Designing a nanobody against a Spo0A domain protein

The target is a sporulation initiation factor Spo0A domain protein from Thomasclavelia, and the sequence used here may be just one domain of it. The site is mostly helical, mixing hydrophobic and aromatic side chains with many charged ones.

Target sequence: MNREFSIVILPKDQMIEKNSRDKNIFIMKRLYEIFLSIGAPNHLNGFGYLVSAIKRSCSDIEILTEITKELYPSVAREYSTTSSRVEQSIRHIIKVIWSNGNLVELEKMFGYRAKHRPCNSEFISMVTDRLLSEYKIYNE

Starting nanobody (VHH) sequence: QLQLVESGGGLVQAGGSLRLSCTASGSTDFMGWFRQGPGKEREFVAVIVVEIGYTYYVDSVKGRFTISRDNAKNTLYLQMNSLKSEDTAVYYCAAFSLDDPGKTYWGKGTRVTVSS

Predicted starting complex, target first:
């Protein structure tokens, strides 16, 4: 009973679940808002893959040390596609963002790091770090 | 496990309207619609953050499609107006798991065909 945090101890479990739920809600809303502001092309296949990759990174930052072995395969399973297509589609959308996106907003959010197009892992890390930092301030 | 059942697909003339429904077997915080046209990969259409009502759409459907949710019925809707032939696809309901971040539950899909 106590081990599964049954109904008897539900208020504590509800508080723990609510805090995680509030974090995920904040991160998802902000992620879509960031992508809107930087002009991310949301019609590309890579849009959904990139959103999934960043969600996973926000939940487990260590996954970025295993991008080829863990991150891409996880996104690929979610979308019933291949790790190679995930990688290529994310690379393509990042290229389009730096070509046709809102460069003023990119520089505002990421500073000097936005001067050059990042690789997949750098972009995912930059957005993940931004989201987690914003959540920390929000949760204060 | 979370079950998603879509309905409301069908054949409709260009310029017409259709409303898709998706009933979830349990509580969800993030729901959305994706679609897959012939020979294409599944692409994003719309998402709603259920608790706060935040919505986000692919640019090609803005002003034509409206995502909404009836919390009492655990049902997600997609109102599709001014339909175009390029909207022809199998539409999938999606819900995101809070227990396993990044995990998405998919429905079986409902077919929408827009004829000219």
């Amino acid at each position: 009973m106590n081990r599964e945090f049954s109904i008897v101890i539900l208020p504590k479990d509800q508080m723990i679940e609510k805090n995680s739920r509030d974090k995920n809600i904040f991160i998802m809303k902000r992620l879509y808002e960031i992508f809107l502001s930087i002009g991310a092309p949301n019609h590309l296949n890579g849009f959904g893959y990139l959103v999934s990759a960043i969600k996973r990174s926000c939940s487990d930052i260590e996954i970025l040390t295993e991008i080829t072995k863990e991150l891409y395969p996880s996104v690929a399973r979610e979308y019933s596609t291949t790790s190679s297509r995930v990688e290529q589609s994310i690379r393509h959308i990042i290229k389009v963002i730096w070509s046709n996106g809102n460069l003023v907003e990119l520089e505002k959010m990421f500073g000097y790091r936005a001067k050059h197009r990042p690789c997949n892992s750098e972009f995912i890390s930059m957005v993940t770090d931004r989201l987690l930092s914003e959540y920390k301030i929000y949760n204060e | 496990q979370l079950q998603l059942v879509e309905s409301g697909g069908g054949l409709v003339q260009a310029g017409g309207s259709l409303r898709l429904s998706c009933t979830a077997s349990g509580s969800t915080d993030f729901m959305g619609w994706f679609r897959q046209g012939p020979g294409k990969e599944r692409e994003f259409v719309a998402v709603i953050v259920v608790e706060i009502g935040y919505t986000y759409y692919v640019d090609s459907v803005k002003g034509r499609f409206t995502i909404s949710r009836d919390n009492a019925k655990n049902t997600l809707y997609l109102q599709m107006n001014s339909l175009k032939s390029e909207d022809t696809a199998v539409y999938y309901c999606a819900a995101f798991s809070l227990d396993d971040p990044g995990k998405t539950y998919w429905g079986k899909g409902t077919r929408v065909t827009v004829s000219s």

Residues are numbered sequentially along each chain, not by an antibody scheme. All structures and binding changes here are computational predictions, not observations.

At the start, the binder's Phe30, Tyr54 and Tyr56 lie along the target helix that runs through Asn24 to Leu36. The binder's Asp29 and Glu51 form salt bridges with target Arg21, while its Thr104 and Trp106 meet target Glu78 and Tyr79. Each candidate adds mutations to the best design so far and is compared with it.

What happens when the starting nanobody takes I52S and G102W?

Result: Predicted affinity falls. Binder Ile52 originally rests against target Lys29, and the backbone of binder Gly102 hydrogen-bonds to target Arg56. Serine offers less packing surface and tryptophan adds much bulk, but the candidate cannot be placed reliably, so either explanation is an inference.

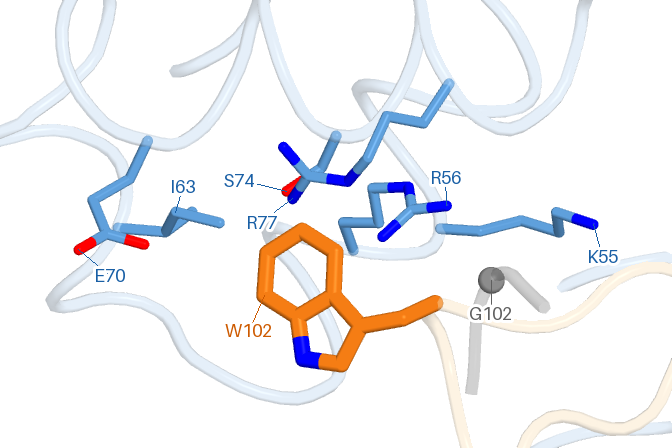
G102W is overlaid on the earlier pose, with the old residue gray, the new one orange and target residues, including Lys55 and Arg56, blue. The close-ups each come from a single predicted structure, whose polar contacts are dashed; the description keeps to bonds found in a majority of the models.

How does the combination of D29E, Y54N and T104R fare?

Result: It is expected to reduce affinity greatly. Its binding geometry is uncertain. D29E keeps the charge that pairs with target Arg21, but Y54N removes a ring lying against target Lys29, Tyr32 and Glu33, and T104R replaces a compact hydrogen-bonding partner of target Glu78.

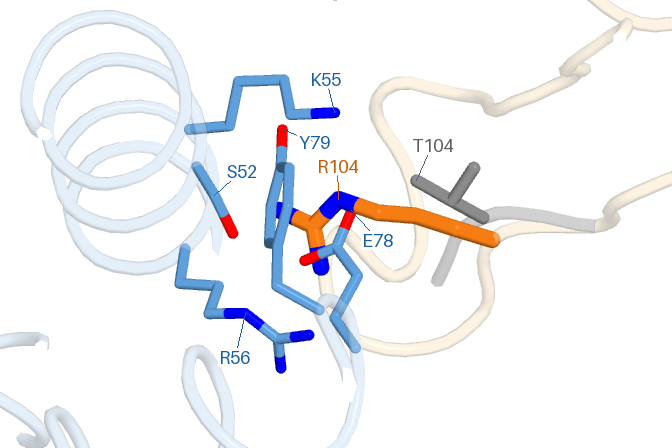
T104R is overlaid on the earlier pose near target Lys55, Glu78 and Tyr79.

What do F30Q and Y54W do together?

Result: They lower predicted affinity. Binder Phe30 covers target Asn24, Ile25 and Met28, a largely hydrophobic patch that may suit glutamine poorly. Tryptophan keeps position 54 aromatic, though without a dependable model of the complex it is unclear whether the larger ring fits.

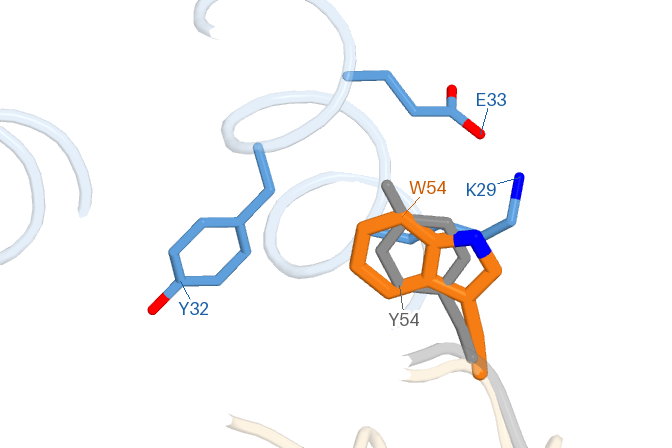
Y54W is shown with target Lys29, Tyr32 and Glu33.

What is the effect of F96L, K103G and T104V?

Result: Predicted affinity drops sharply. Beforehand, binder Phe96 touches target Met28, and binder Lys103 has no lasting partner. The new contacts are unresolved, but valine, although shaped like threonine, has no hydroxyl to offer target Glu78.

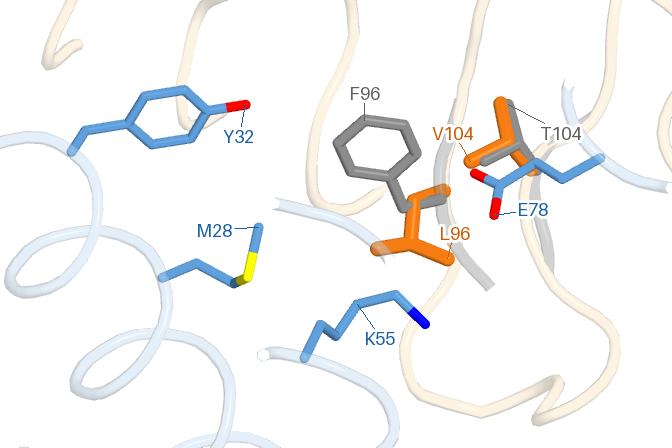
T104V and F96L appear with target Met28, Tyr32, Lys55 and Glu78.

How does the binder respond to E51D and G102H?

Result: A large loss of affinity is predicted. Binder Glu51 pairs with target Arg21 and leans on target Ile25, and the shorter aspartate may struggle to reach both. Histidine could also disturb the loop near target Arg56, though no trustworthy placement supports either idea.

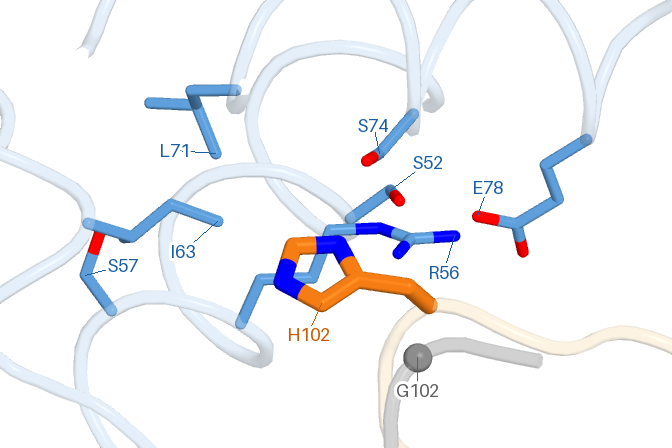
G102H is overlaid on the earlier pose near target Arg56, Ser74 and Glu78.

What comes of pairing G102N with T104V?

Result: The pair is expected to reduce affinity substantially. Both original residues make hydrogen bonds, to target Arg56 and Glu78 respectively. Disturbing these neighbouring attachments could loosen the binder's loop, although where the candidate sits remains unclear.

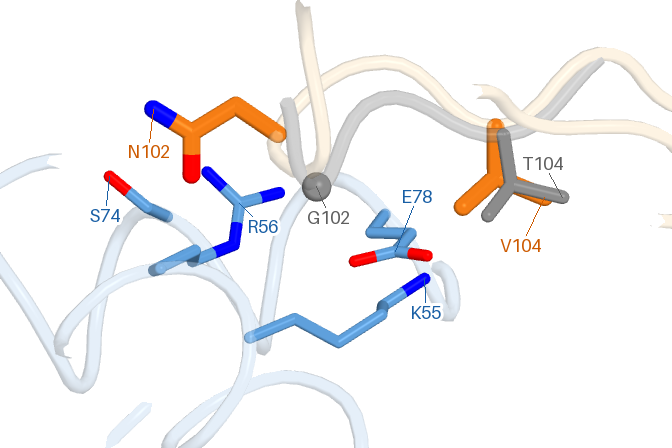
G102N and T104V are overlaid on the earlier pose near target Lys55, Arg56 and Glu78.

What if the mutations are F30N, I52L and Y56R?

Result: Predicted affinity falls steeply. Binder Tyr56 nestles among target Tyr32, Leu36 and Phe47 and hydrogen-bonds to target Asn42. No clear arrangement emerges for the candidate, but putting a charge on that hydrophobic surface, while also removing the binder's Phe30 ring, is plausibly costly.

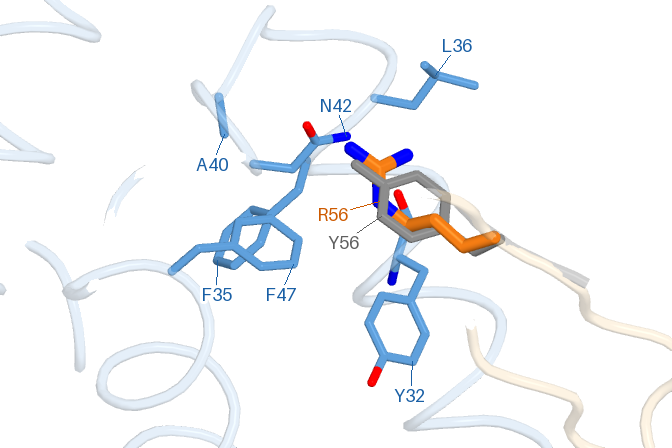
Y56R is overlaid on the earlier pose among target Tyr32, Leu36, Asn42 and Phe47.

Where do V49I, L98S and T104V take the design?

Result: They take it to a much lower predicted affinity. Binder Val49 only grazes target Ile25, whereas binder Leu98 lies against target Arg21. Serine may give up that packing, and valine again removes the hydroxyl beside target Glu78, but the resulting contacts cannot be established.

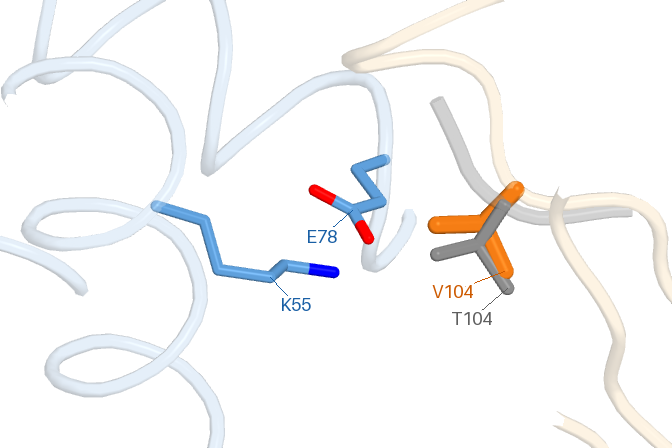
T104V is overlaid on the earlier pose beside target Lys55 and Glu78.

What follows from Y56F and G102D?

Result: Affinity is expected to fall considerably. Phenylalanine keeps the ring of binder Tyr56 but lacks its hydroxyl, the likely link to target Asn42. Aspartate might seem a good partner for target Arg56, yet the modelling gives no settled complex in which to see such a pairing.

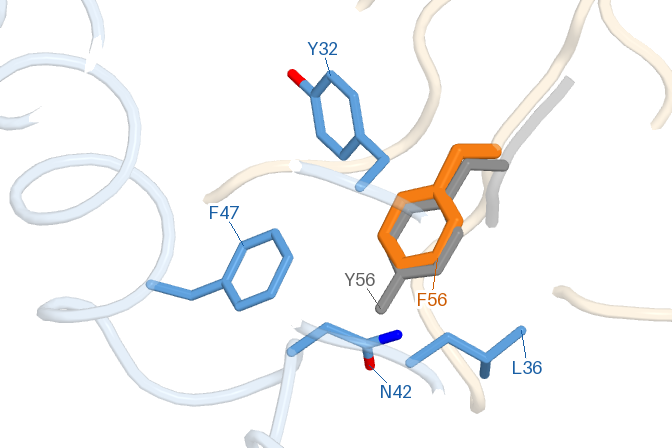
Y56F is shown with target Tyr32, Leu36, Asn42 and Phe47.

How do the adjacent mutations G102H and K103Y perform?

Result: Predicted affinity declines, so the starting nanobody remains the best design so far. Of the two original residues, only Gly102 holds the target steadily, through Arg56. Two added rings may crowd or reshape the loop, though their positions are uncertain.

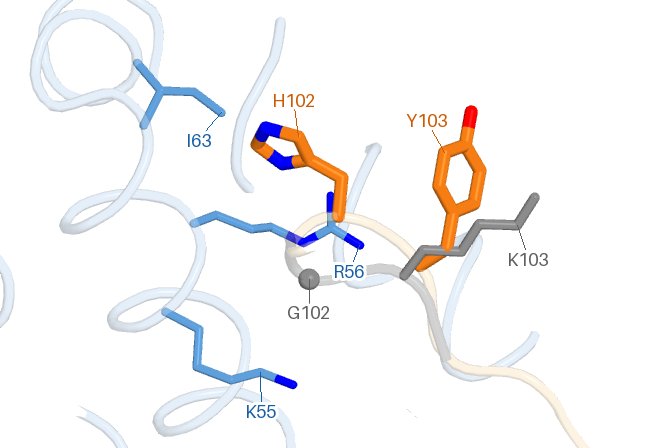
G102H and K103Y are overlaid on the earlier pose near target Lys55, Arg56 and Ile63.

What happens with Y54F, F96Y and L98F?

Result: Predicted affinity rises sharply, and all three mutations are carried forward. Binder Phe54 lies against target Lys29, Tyr32 and Glu33 just as tyrosine does, suggesting that the ring is what this spot needs. Binder position 96 moves its contact from target Met28 to Lys55, and position 98 from target Arg21 to Asn24. Binder Ile52 also picks up target Ile25. The new rings may seat the nanobody better on the helices, but no single mutation can be credited.

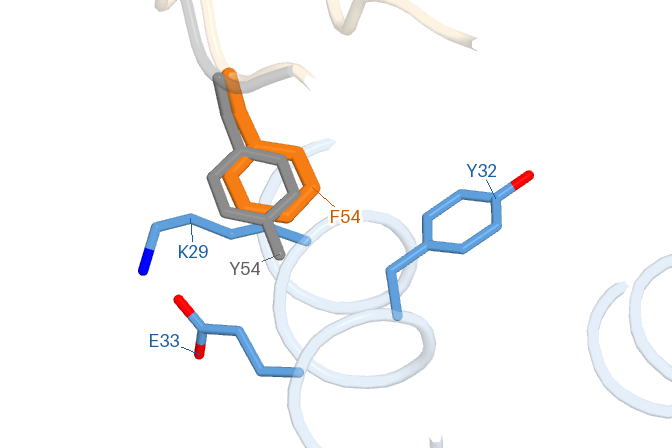
Y54F is shown with target Lys29, Tyr32 and Glu33.

On this new background, what do F54V and Y56F do?

Result: They are expected to reduce affinity greatly. Valine probably cannot span target Lys29, Tyr32 and Glu33 as a ring does, and Y56F again removes the hydroxyl near target Asn42. This reading rests on the earlier contacts, since the candidate has no reliable placement.

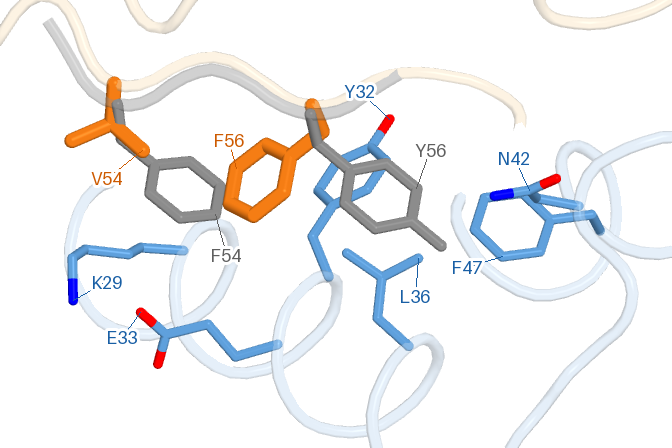
Y56F and F54V appear with target Lys29, Tyr32, Asn42 and Phe47.

How does a candidate with D29K, F30I and P101I compare?

Result: Its predicted affinity is lower, and it is set aside. Binder Lys29 loses the salt bridge that aspartate makes with target Arg21, while binder Ile30 keeps the partners of phenylalanine. Binder Ile101, replacing a proline with no steady contact at this stage, reaches target Asn24, Ile27, Met28, Lys55 and Ser59. Among other shifts, the binder's Phe98 and Trp106 lose their packing on target Asn24 and Tyr79. The added contacts apparently do not make up for the losses.

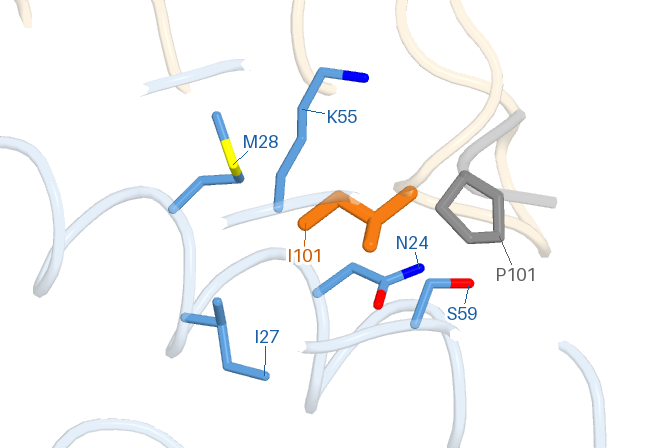
P101I is shown with target Asn24, Ile27, Met28, Lys55 and Ser59, with the old binder overlaid on the new pose.

What is the effect of D99S and G102V?

Result: They are expected to enhance affinity, and this becomes the best design so far. Binder Asp99 has no steady partner, whereas serine touches and hydrogen-bonds to target Glu17, plausibly because a neutral hydroxyl approaches an acid more easily than another acid does. Binder Val102 rests against target Arg56, which glycine by now only brushes. Nearby, binder Phe98 gains a backbone hydrogen bond to target Asn24 and contact with target Met28. The share due to each mutation is unknown.

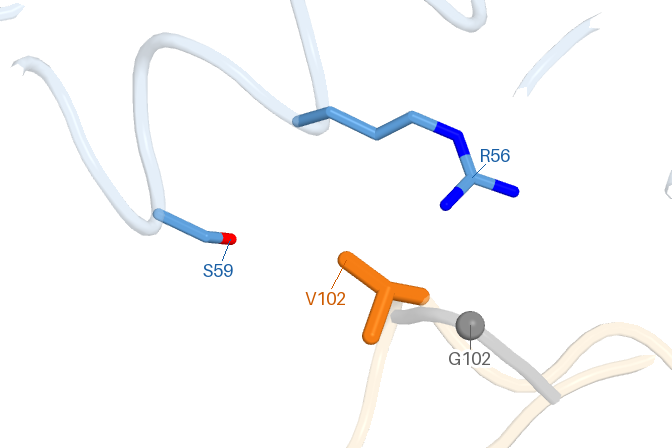
G102V is shown with target Arg56 and Ser59, with the old binder overlaid on the new pose.

What do P101Q, V102E and T104R bring to the same loop?

Result: Predicted affinity falls steeply. The binder's Glu102 and Arg104 do form salt bridges, with target Arg56 and Glu78. However, the hydrogen bonds from binder Pro101's backbone and Thr104 to target Lys55 disappear, and binder Gln101 only skims the surface. Binder Phe98 also loses its backbone bond to target Asn24. Exposed charge pairs seem a poor trade for a closely fitted loop.

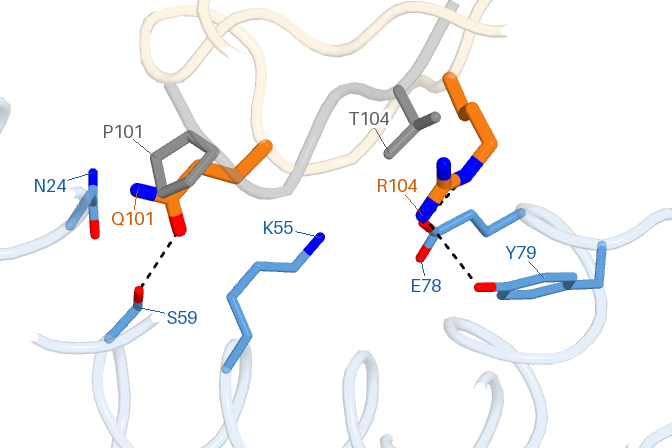
T104R and P101Q appear with target Asn24, Lys55, Glu78 and Tyr79.

How do V47L and E51L fare?

Result: A large drop in affinity is predicted. Leucine at binder position 51 cannot keep the salt bridge to target Arg21, and at position 47 it may crowd target Tyr32, which valine already touches. The modelled complex is too uncertain to say which matters more.

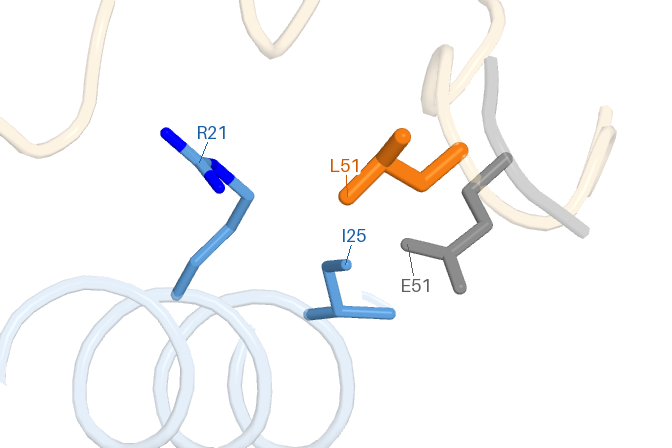
E51L is shown with target Arg21 and Ile25.

What changes with S97Y and F98L?

Result: Predicted affinity falls a long way. Binder Phe98 spans target Arg21, Asn24, Ile25 and Met28. Leucine keeps the backbone hydrogen bond to Asn24 but packs only against Arg21 and Ile25. Binder Tyr97, like the serine it replaces, finds no lasting partner, and binder Tyr96 loses contact with target Lys55. Reduced coverage of the helix is a likely cause, though Tyr97 may also distort the loop.

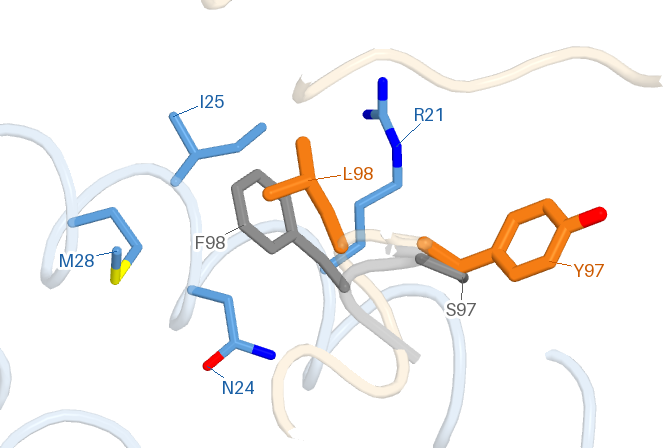
F98L and S97Y appear with target Arg21, Asn24, Ile25 and Met28.

What happens when F54D is combined with V102E?

Result: The pair is expected to reduce affinity greatly. Aspartate removes the binder's ring and would put a negative charge near target Glu33, while glutamate replaces the valine resting on target Arg56. Lost packing and repulsion are reasonable guesses, as the candidate's position is unresolved.

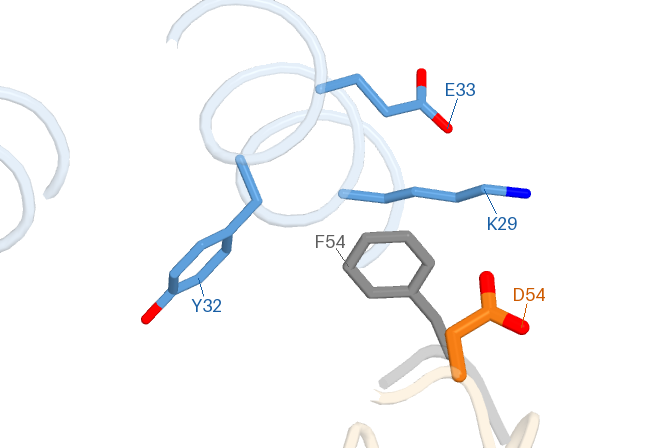
F54D is shown with target Lys29, Tyr32 and Glu33.

The best design overall carries Y54F, F96Y, L98F, D99S and G102V. Its predicted affinity is far above that of the starting nanobody, and its interface is modelled with confidence.

Final sequence: QLQLVESGGGLVQAGGSLRLSCTASGSTDFMGWFRQGPGKEREFVAVIVVEIGFTYYVDSVKGRFTISRDNAKNTLYLQMNSLKSEDTAVYYCAAYSFSDPVKTYWGKGTRVTVSS

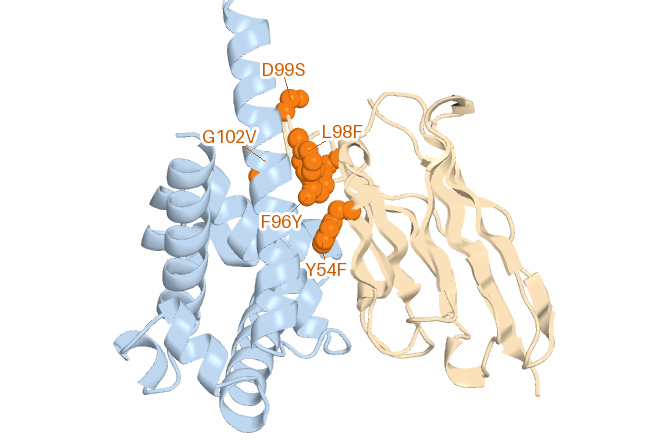
The whole final complex is shown with the target pale blue, the binder pale orange and the side chains that differ from the start as orange spheres.

What, then, does this target want from a binder?

The predictions favor aromatic rings along the target helix from Arg21 to Leu36, supplied by the binder's Phe98, Phe30, Phe54 and Tyr56. Position 54 does without a hydroxyl, whereas position 56 appears to use one to reach target Asn42. They also favor keeping the binder's acidic Asp29 and Glu51 beside target Arg21.

In the binder's long loop, the preferred combination is Tyr96 and Pro101 against target Lys55, a small neutral Ser99 at target Glu17, a compact hydrophobic Val102 on target Arg56, and Thr104 hydrogen-bonding to target Lys55 and Glu78. Other contacts, including binder Glu41 with target Arg85, Asp59 with target Asn42 and Trp106 with target Tyr79, support the modelled interface but are untested by mutation.

Because every candidate combines mutations, advice on any one position is an inference. The predictions weigh against replacing the interface rings with smaller or charged side chains, removing the hydroxyl at binder position 56 or 104, putting bulky or polar residues at 102, and giving up the loop's close fit for extra salt bridges.